The target is a bacterial AMP-binding enzyme C-terminal domain-containing protein: MLTDGWFHTGDIGYLDEDGFLFLVDRAKDMVLRSGENVYCAEVEAAIYEHPAVAEAAVFAVPDERHGEVVGVAVVLLPDAELTAADLQAHTRTLIAGFKVPEHVWFRDESLPRNANGKFVKRQLREDLVGTPTAV

The starting design is a 68-residue minibinder: SHHYTVKDEDMKIEKWKGSSGRDWYFVLIPLYENGEEVDEFRAVFSKKIYEKVKNMSAAEVIEYLRSL

Predicted complex (target, then binder):
Amino acid sequence: MLTDGWFHTGDIGYLDEDGFLFLVDRAKDMVLRSGENVYCAEVEAAIYEHPAVAEAAVFAVPDERHGEVVGVAVVLLPDAELTAADLQAHTRTLIAGFKVPEHVWFRDESLPRNANGKFVKRQLREDLVGTPTAV
Amino acid sequence: SHHYTVKDEDMKIEKWKGSSGRDWYFVLIPLYENGEEVDEFRAVFSKKIYEKVKNMSAAEVIEYLRSL
């Protein structure tokens, strides 16, 4: 499918000069990072293997360069210590580097859940994106 | 073959400043089936595209962006 200088085989397109579009359609529990699909469940599973992690919710973070990048909100077990760098290094041993969260937020309180016990990721994204991350 | 509905009041276009000083934009539009949110439409785009969509309804934004 070729139209108007756009390449329409995926969710990423560039126009001439300063025009660009990253489009994520059917976005539930997925991050689209530079045309690479990152499924949140795979990233969450890797993070949950770390013994310090009590809760982890992975979601898409808007990004000018990649369209989206991987972000995570993490609650640690009581008295556990873990830096963002240590979490990222752990995760990198288990999954491909582009799937490793670029933004890590550590939270002191349990992550919001709906009545079915699932994390309310849109609320997390709205609350956290644009705030300082742990680096 | 699902039919989604959207709500204009749920659409929020956010303006962000890039490291080069260039404005860029993000939109998230929840998608509904039978009154329940079942998915989302998300896009990141340039100012050039923002100028085209800034006065559109949520349905028009989705249709326009999908056509590019």

The binder's third strand pairs with a target strand around Phe22 and Val24, forming backbone hydrogen bonds. Nearby, the target offers a hydrophobic surface at Phe20, Leu21 and Leu23, a patch around Pro62, and a helix bearing Arg122 and Arg125. All structures and binding effects here are computed, and nothing has been measured. Each round tests substitutions on the working design, the best so far.

What does I49L do in the binder's first helix? Ile49 packs against target Leu15.

Result: Predicted affinity is lower, and the complex cannot be modelled reliably. Leucine is just as hydrophobic, so the shape of the side chain may matter here.

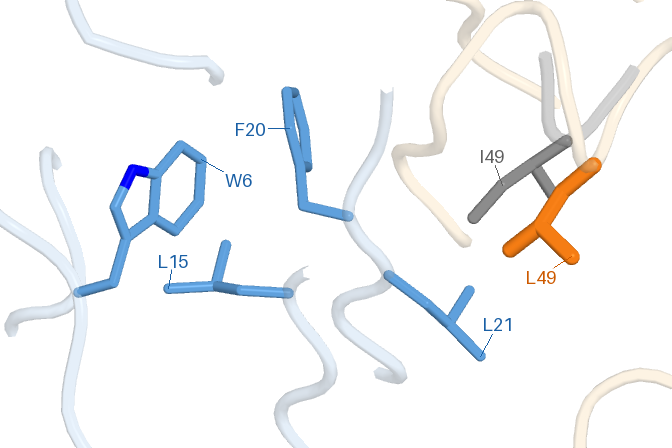
I49L near target Leu15, Phe20 and Leu21, with the old side chain gray, the new one orange and target residues blue. Throughout, dashed lines are the polar contacts of just the one model drawn; the description keeps to bonds found in a majority of the models.

How do E37G and L68V fare together? The binder's Glu37 forms a salt bridge with target Arg122, and its Leu68 rests on target Leu21.

Result: The pair comes out behind in the prediction, with an uncertain binding position. Glycine cannot make the salt bridge and may loosen the strand, but the two effects cannot be separated.

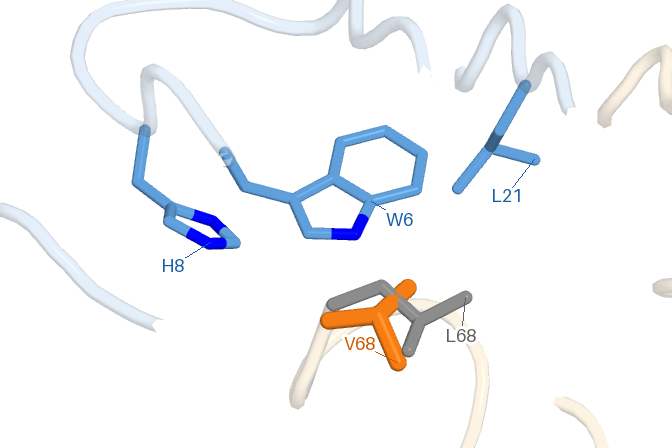
L68V, overlaid on the earlier pose, near target Trp6, His8 and Leu21.

What happens with I49S, which puts a small polar side chain where Ile49 meets target Leu15?

Result: The variant scores below the working design and has no dependable placement. Since leucine also fell short, the position seems to need both isoleucine's bulk and its branching.

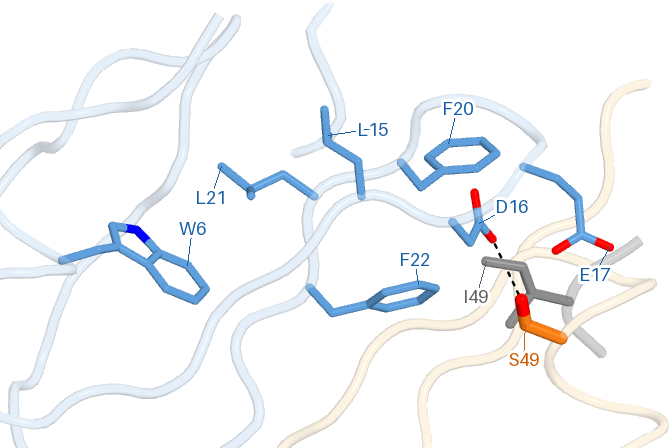
I49S with target Leu15, Phe20 and Leu21 among its neighbours.

What about D39Q on the third strand? Asp39 lies against target Arg26 and hydrogen-bonds to the backbone of target Ala27 and Lys28.

Result: This is expected to be a stronger binder, and D39Q is carried forward. Gln39 keeps the same contacts, so they do not explain the gain. It may come from next door, where binder Glu40 adds a backbone hydrogen bond with target Arg26 and extends the strand pairing.

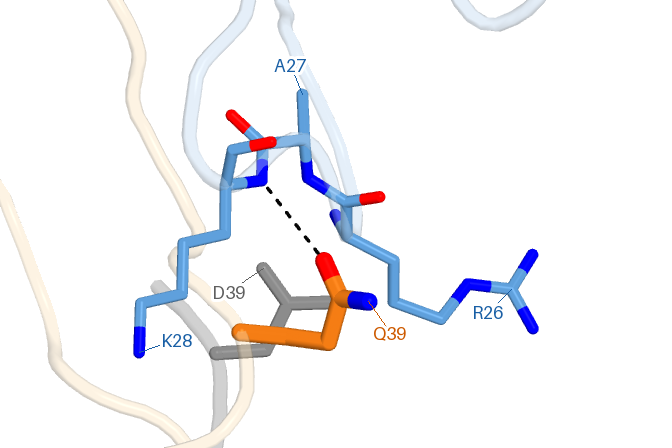
D39Q beside target Arg26, Ala27 and Lys28.

How does the design respond to E14D with S46Q? Glu14 has no steady target contact, while Ser46 nestles against target Gly19 and Phe20 and hydrogen-bonds to the backbone of target Asp18 and Phe20.

Result: Predicted affinity is much lower, and no clear binding mode emerges. Glutamine may be too long for serine's close backbone contacts, though E14D could contribute.

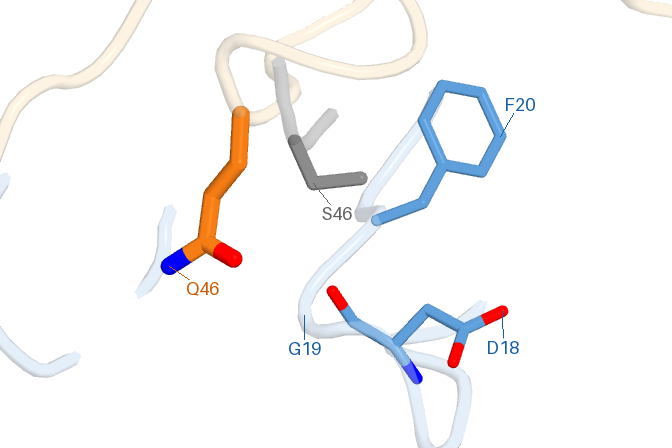
S46Q beside target Asp18, Gly19 and Phe20.

What comes of combining L28F and F41L? Leu28 only grazes target Arg122 and Arg125, and Phe41 packs on target Leu23 and Asp25.

Result: The combination is far inferior by the score, and its placement is unreliable. Crowding near the arginines, thinner cover over target Leu23, or both could be responsible.

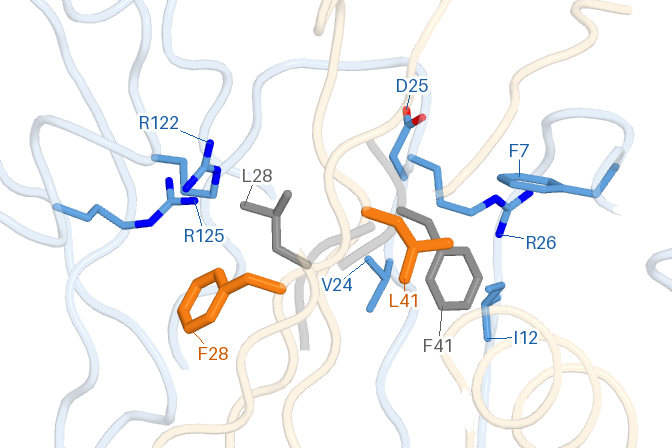
L28F and F41L with target residues including Asp25, Arg122 and Arg125.

Do F45Y and L68V change the picture? Phe45 and Leu68 both touch target Leu21.

Result: The prediction is about level, so neither is kept. Both new residues still contact target Leu21, and Val68 also reaches target Trp6 and His8. Valine's apparent tolerance here hints that E37G was the costlier half of the earlier pair.

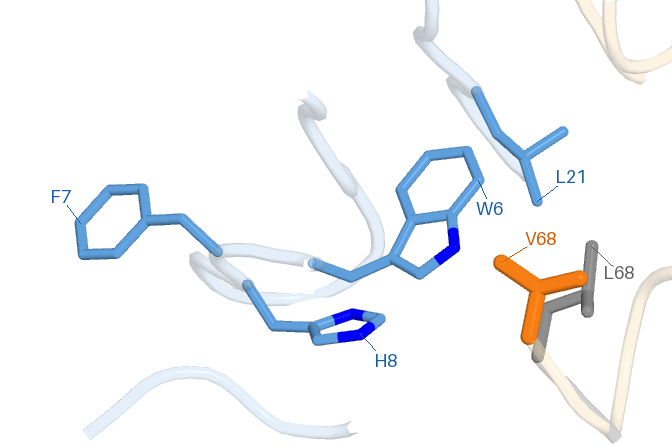
L68V near target Trp6, His8 and Leu21.

What is the effect of F26Y on the second strand, where Phe26 packs on target Pro62?

Result: The variant comes out ahead in the prediction and becomes the working design. Tyr26 keeps the proline contact, reaches target Arg125 and hydrogen-bonds to target Glu68. The hydroxyl probably helps by finding a polar partner while the ring stays in place. Elsewhere, the binder's first strand gains contacts with the target's tail, and Gln39 loses its hydrogen bonds to the target backbone.

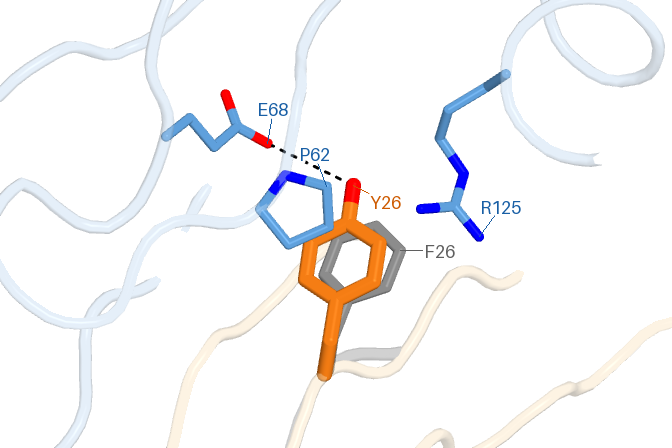
F26Y with target Pro62, Glu68 and Arg125.

How do R42W and L68M perform? Arg42 pairs its backbone with target Val24, hydrogen-bonds to the backbone of target Met30 and forms a salt bridge with target Glu68. The binder's Leu68 touches target Trp6 and Leu21.

Result: This is expected to be a much weaker binder, with no trustworthy pose. Tryptophan cannot supply arginine's charge, a plausible cause, although L68M is not tested alone.

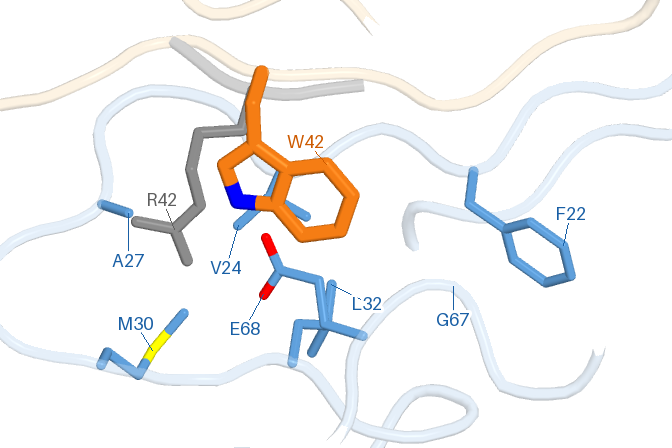
R42W, overlaid on the earlier pose, near target Val24, Met30 and Glu68.

What does E14D do by itself? In the current working design, Glu14 forms a salt bridge with target Arg125 and touches target Pro132.

Result: It scores below the working design. Asp14 holds no steady target contact, and binder Lys15 loses its hold on the target's tail. The charge is unchanged, so the shorter reach is the likely problem.

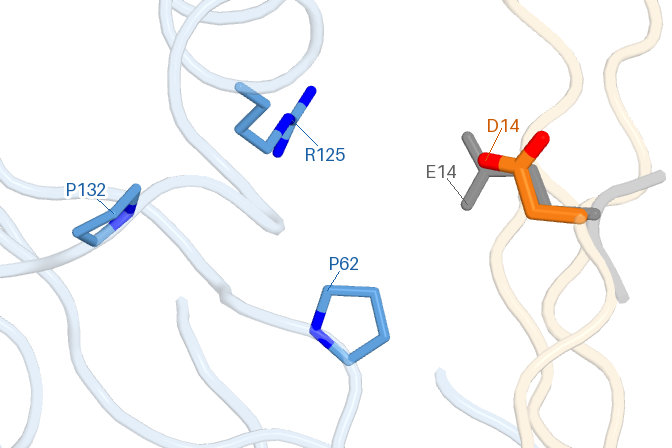
E14D near target Pro62, Arg125 and Pro132.

Where do I49F and L68A lead? Ile49 now packs on target Leu21, and Leu68 on target Trp6 and Leu21.

Result: Predicted affinity is lower. Phe49 spreads over target Tyr14, Phe20 and Leu21, but Ala68 makes only glancing contact, and binder Glu40 loses a backbone hydrogen bond. Either substitution could be responsible.

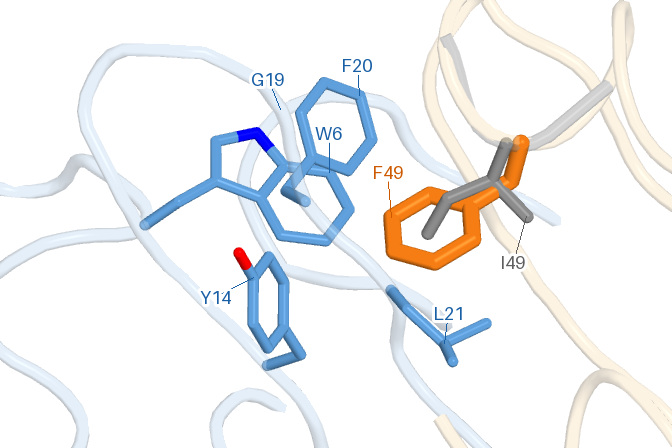
I49F with target Tyr14, Phe20 and Leu21.

What about A43H with Y50R? Ala43 sits against target Leu23, and Tyr50 against target Val135.

Result: The pair falls far behind in the prediction, leaving the binding position unresolved. Histidine may crowd the paired strands, though exchanging tyrosine's ring for a charge could also hurt.

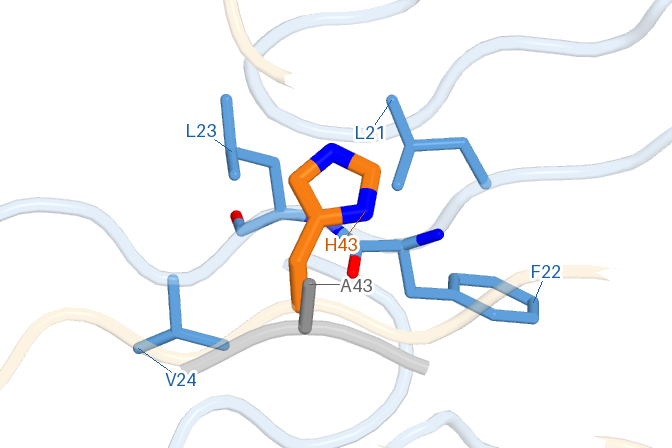
A43H, overlaid on the earlier pose, beside target Leu21 to Val24.

How does R42Y fare, changing only the arginine that contacts target Val24, Met30 and Glu68?

Result: It scores far below the working design and cannot be placed with confidence. Both aromatic replacements have now done badly, which suggests that this site needs a long, flexible, positive side chain.

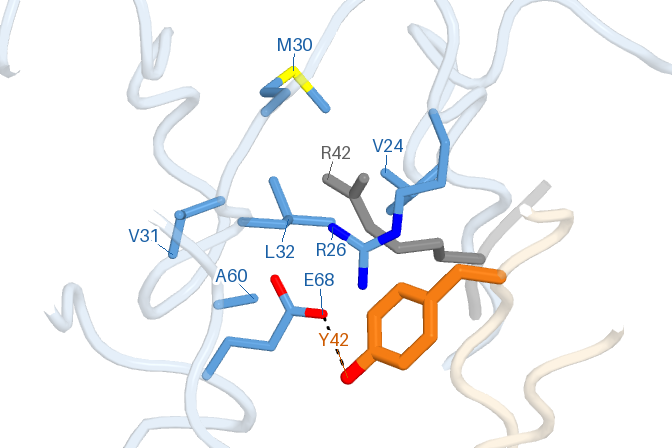
R42Y among target residues including Val24, Met30 and Glu68.

What does the extra methyl group of V44I do? Val44 pairs its backbone with target Phe22 and packs on target Phe22 and Gly67.

Result: Predicted affinity is essentially unchanged, and valine stays. Ile44 makes the same contacts, as might be expected of another beta-branched residue well suited to a strand.

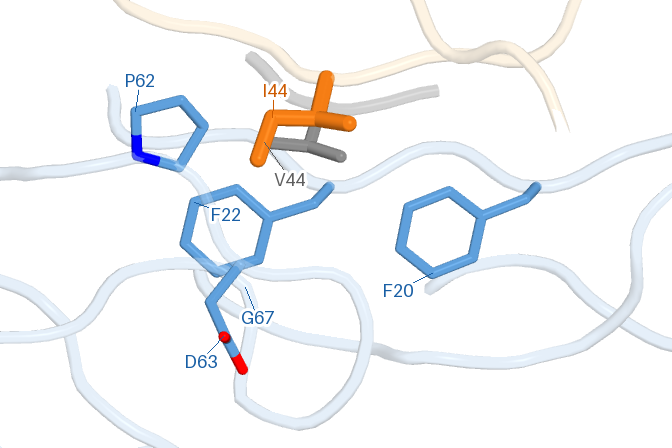
V44I near target Phe22, Pro62 and Gly67.

What happens with F41L alone, where Phe41 covers target Leu23 and Asp25?

Result: The variant is inferior by the score. Leu41 keeps target Leu23 but no longer reaches Asp25, so the broader ring seems useful. This substitution may account for part of the earlier loss alongside L28F.

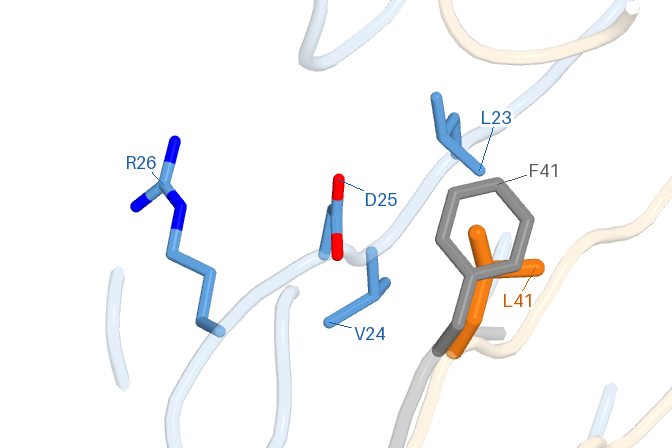
F41L beside target Leu23 to Arg26.

How do W16V and K48N affect the design? Trp16 spans target Pro62, Val129, Gly130 and Pro132, while Lys48 touches target Gly19.

Result: The variant is expected to be a far weaker binder, and its modelled position is doubtful. Valine probably cannot cover tryptophan's wide footprint, but the share due to K48N is unknown.

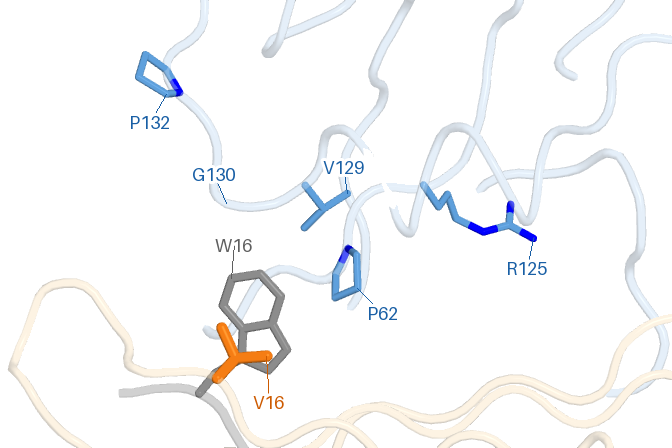
W16V near target Pro62, Val129, Gly130 and Pro132.

What follows from E40L? Glu40 makes backbone hydrogen bonds with target Arg26 and Ala27.

Result: The two designs score about the same, and glutamate is retained. Leu40 loses those bonds and packs on target Arg122 instead, perhaps an even trade.

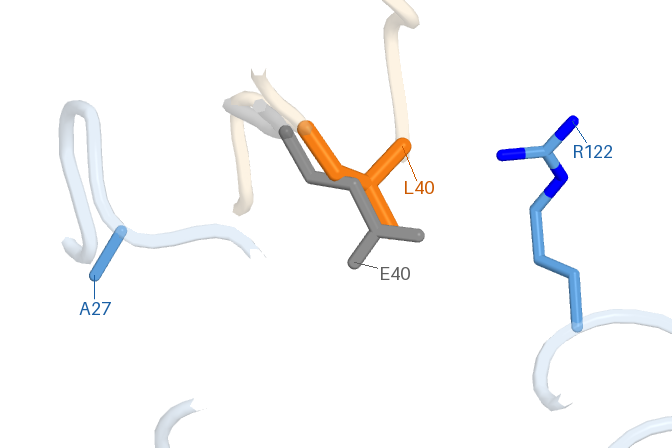
E40L with target Ala27 and Arg122.

What do K12S and E14F do on the first strand? Lys12 forms a salt bridge with target Glu126, while Glu14 forms one with target Arg125 and touches target Pro132.

Result: Predicted affinity is much higher, and both substitutions join the working design. Ser12 hydrogen-bonds to target Glu126, and Phe14 lies across target Arg125, Glu126 and Val129. Binder Ser19 and Ser20 gain hydrogen bonds to target Glu64, while some contacts with the target's tail disappear. A ring lying on the helix may be worth more than exposed salt bridges, but neither substitution is tested alone.

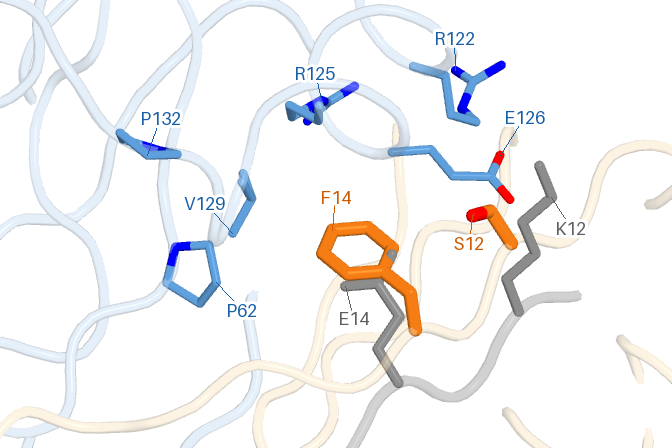
K12S and E14F near target Arg125, Glu126 and Val129.

What is the effect of F45H, now that Phe45 packs on target Phe20?

Result: It comes out behind in the prediction. His45 only brushes target Phe20 and Leu21. Tyrosine seemed tolerated here, so histidine's smaller, more polar ring is probably a poorer match for this hydrophobic surface.

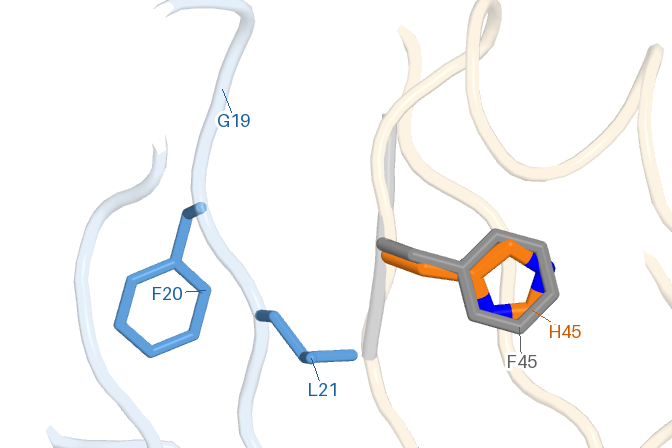
F45H near target Gly19, Phe20 and Leu21.

The best design carries K12S, E14F, F26Y and D39Q. It scores far above the start and has a confidently modelled interface: SHHYTVKDEDMSIFKWKGSSGRDWYYVLIPLYENGEEVQEFRAVFSKKIYEKVKNMSAAEVIEYLRSL

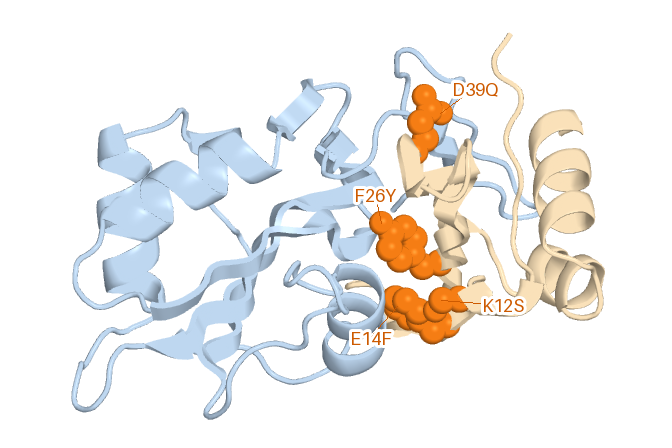
The final complex, with the target pale blue, the binder pale orange and side chains that differ from the start as orange spheres.

For this target, the predictions favor a binder strand paired with the stretch from target Leu21 to Arg26. Along that strand, they prefer glutamine to aspartate at 39, phenylalanine at 41, and arginine at 42 to meet target Glu68. Valine or isoleucine suits 44, and a large aromatic ring suits 45. On the other strands, they favor Tyr26, which joins packing on target Pro62 with a hydrogen bond to target Glu68, and the Ser12 and Phe14 pair against the target's helix.

Binder Trp16, Glu37, Ala43 and Ser46 look worth keeping, although each was changed only alongside another residue. The predictions argue against aromatics at 42, aspartate at 14, leucine at 41, histidine at 45, and leucine or serine in place of Ile49.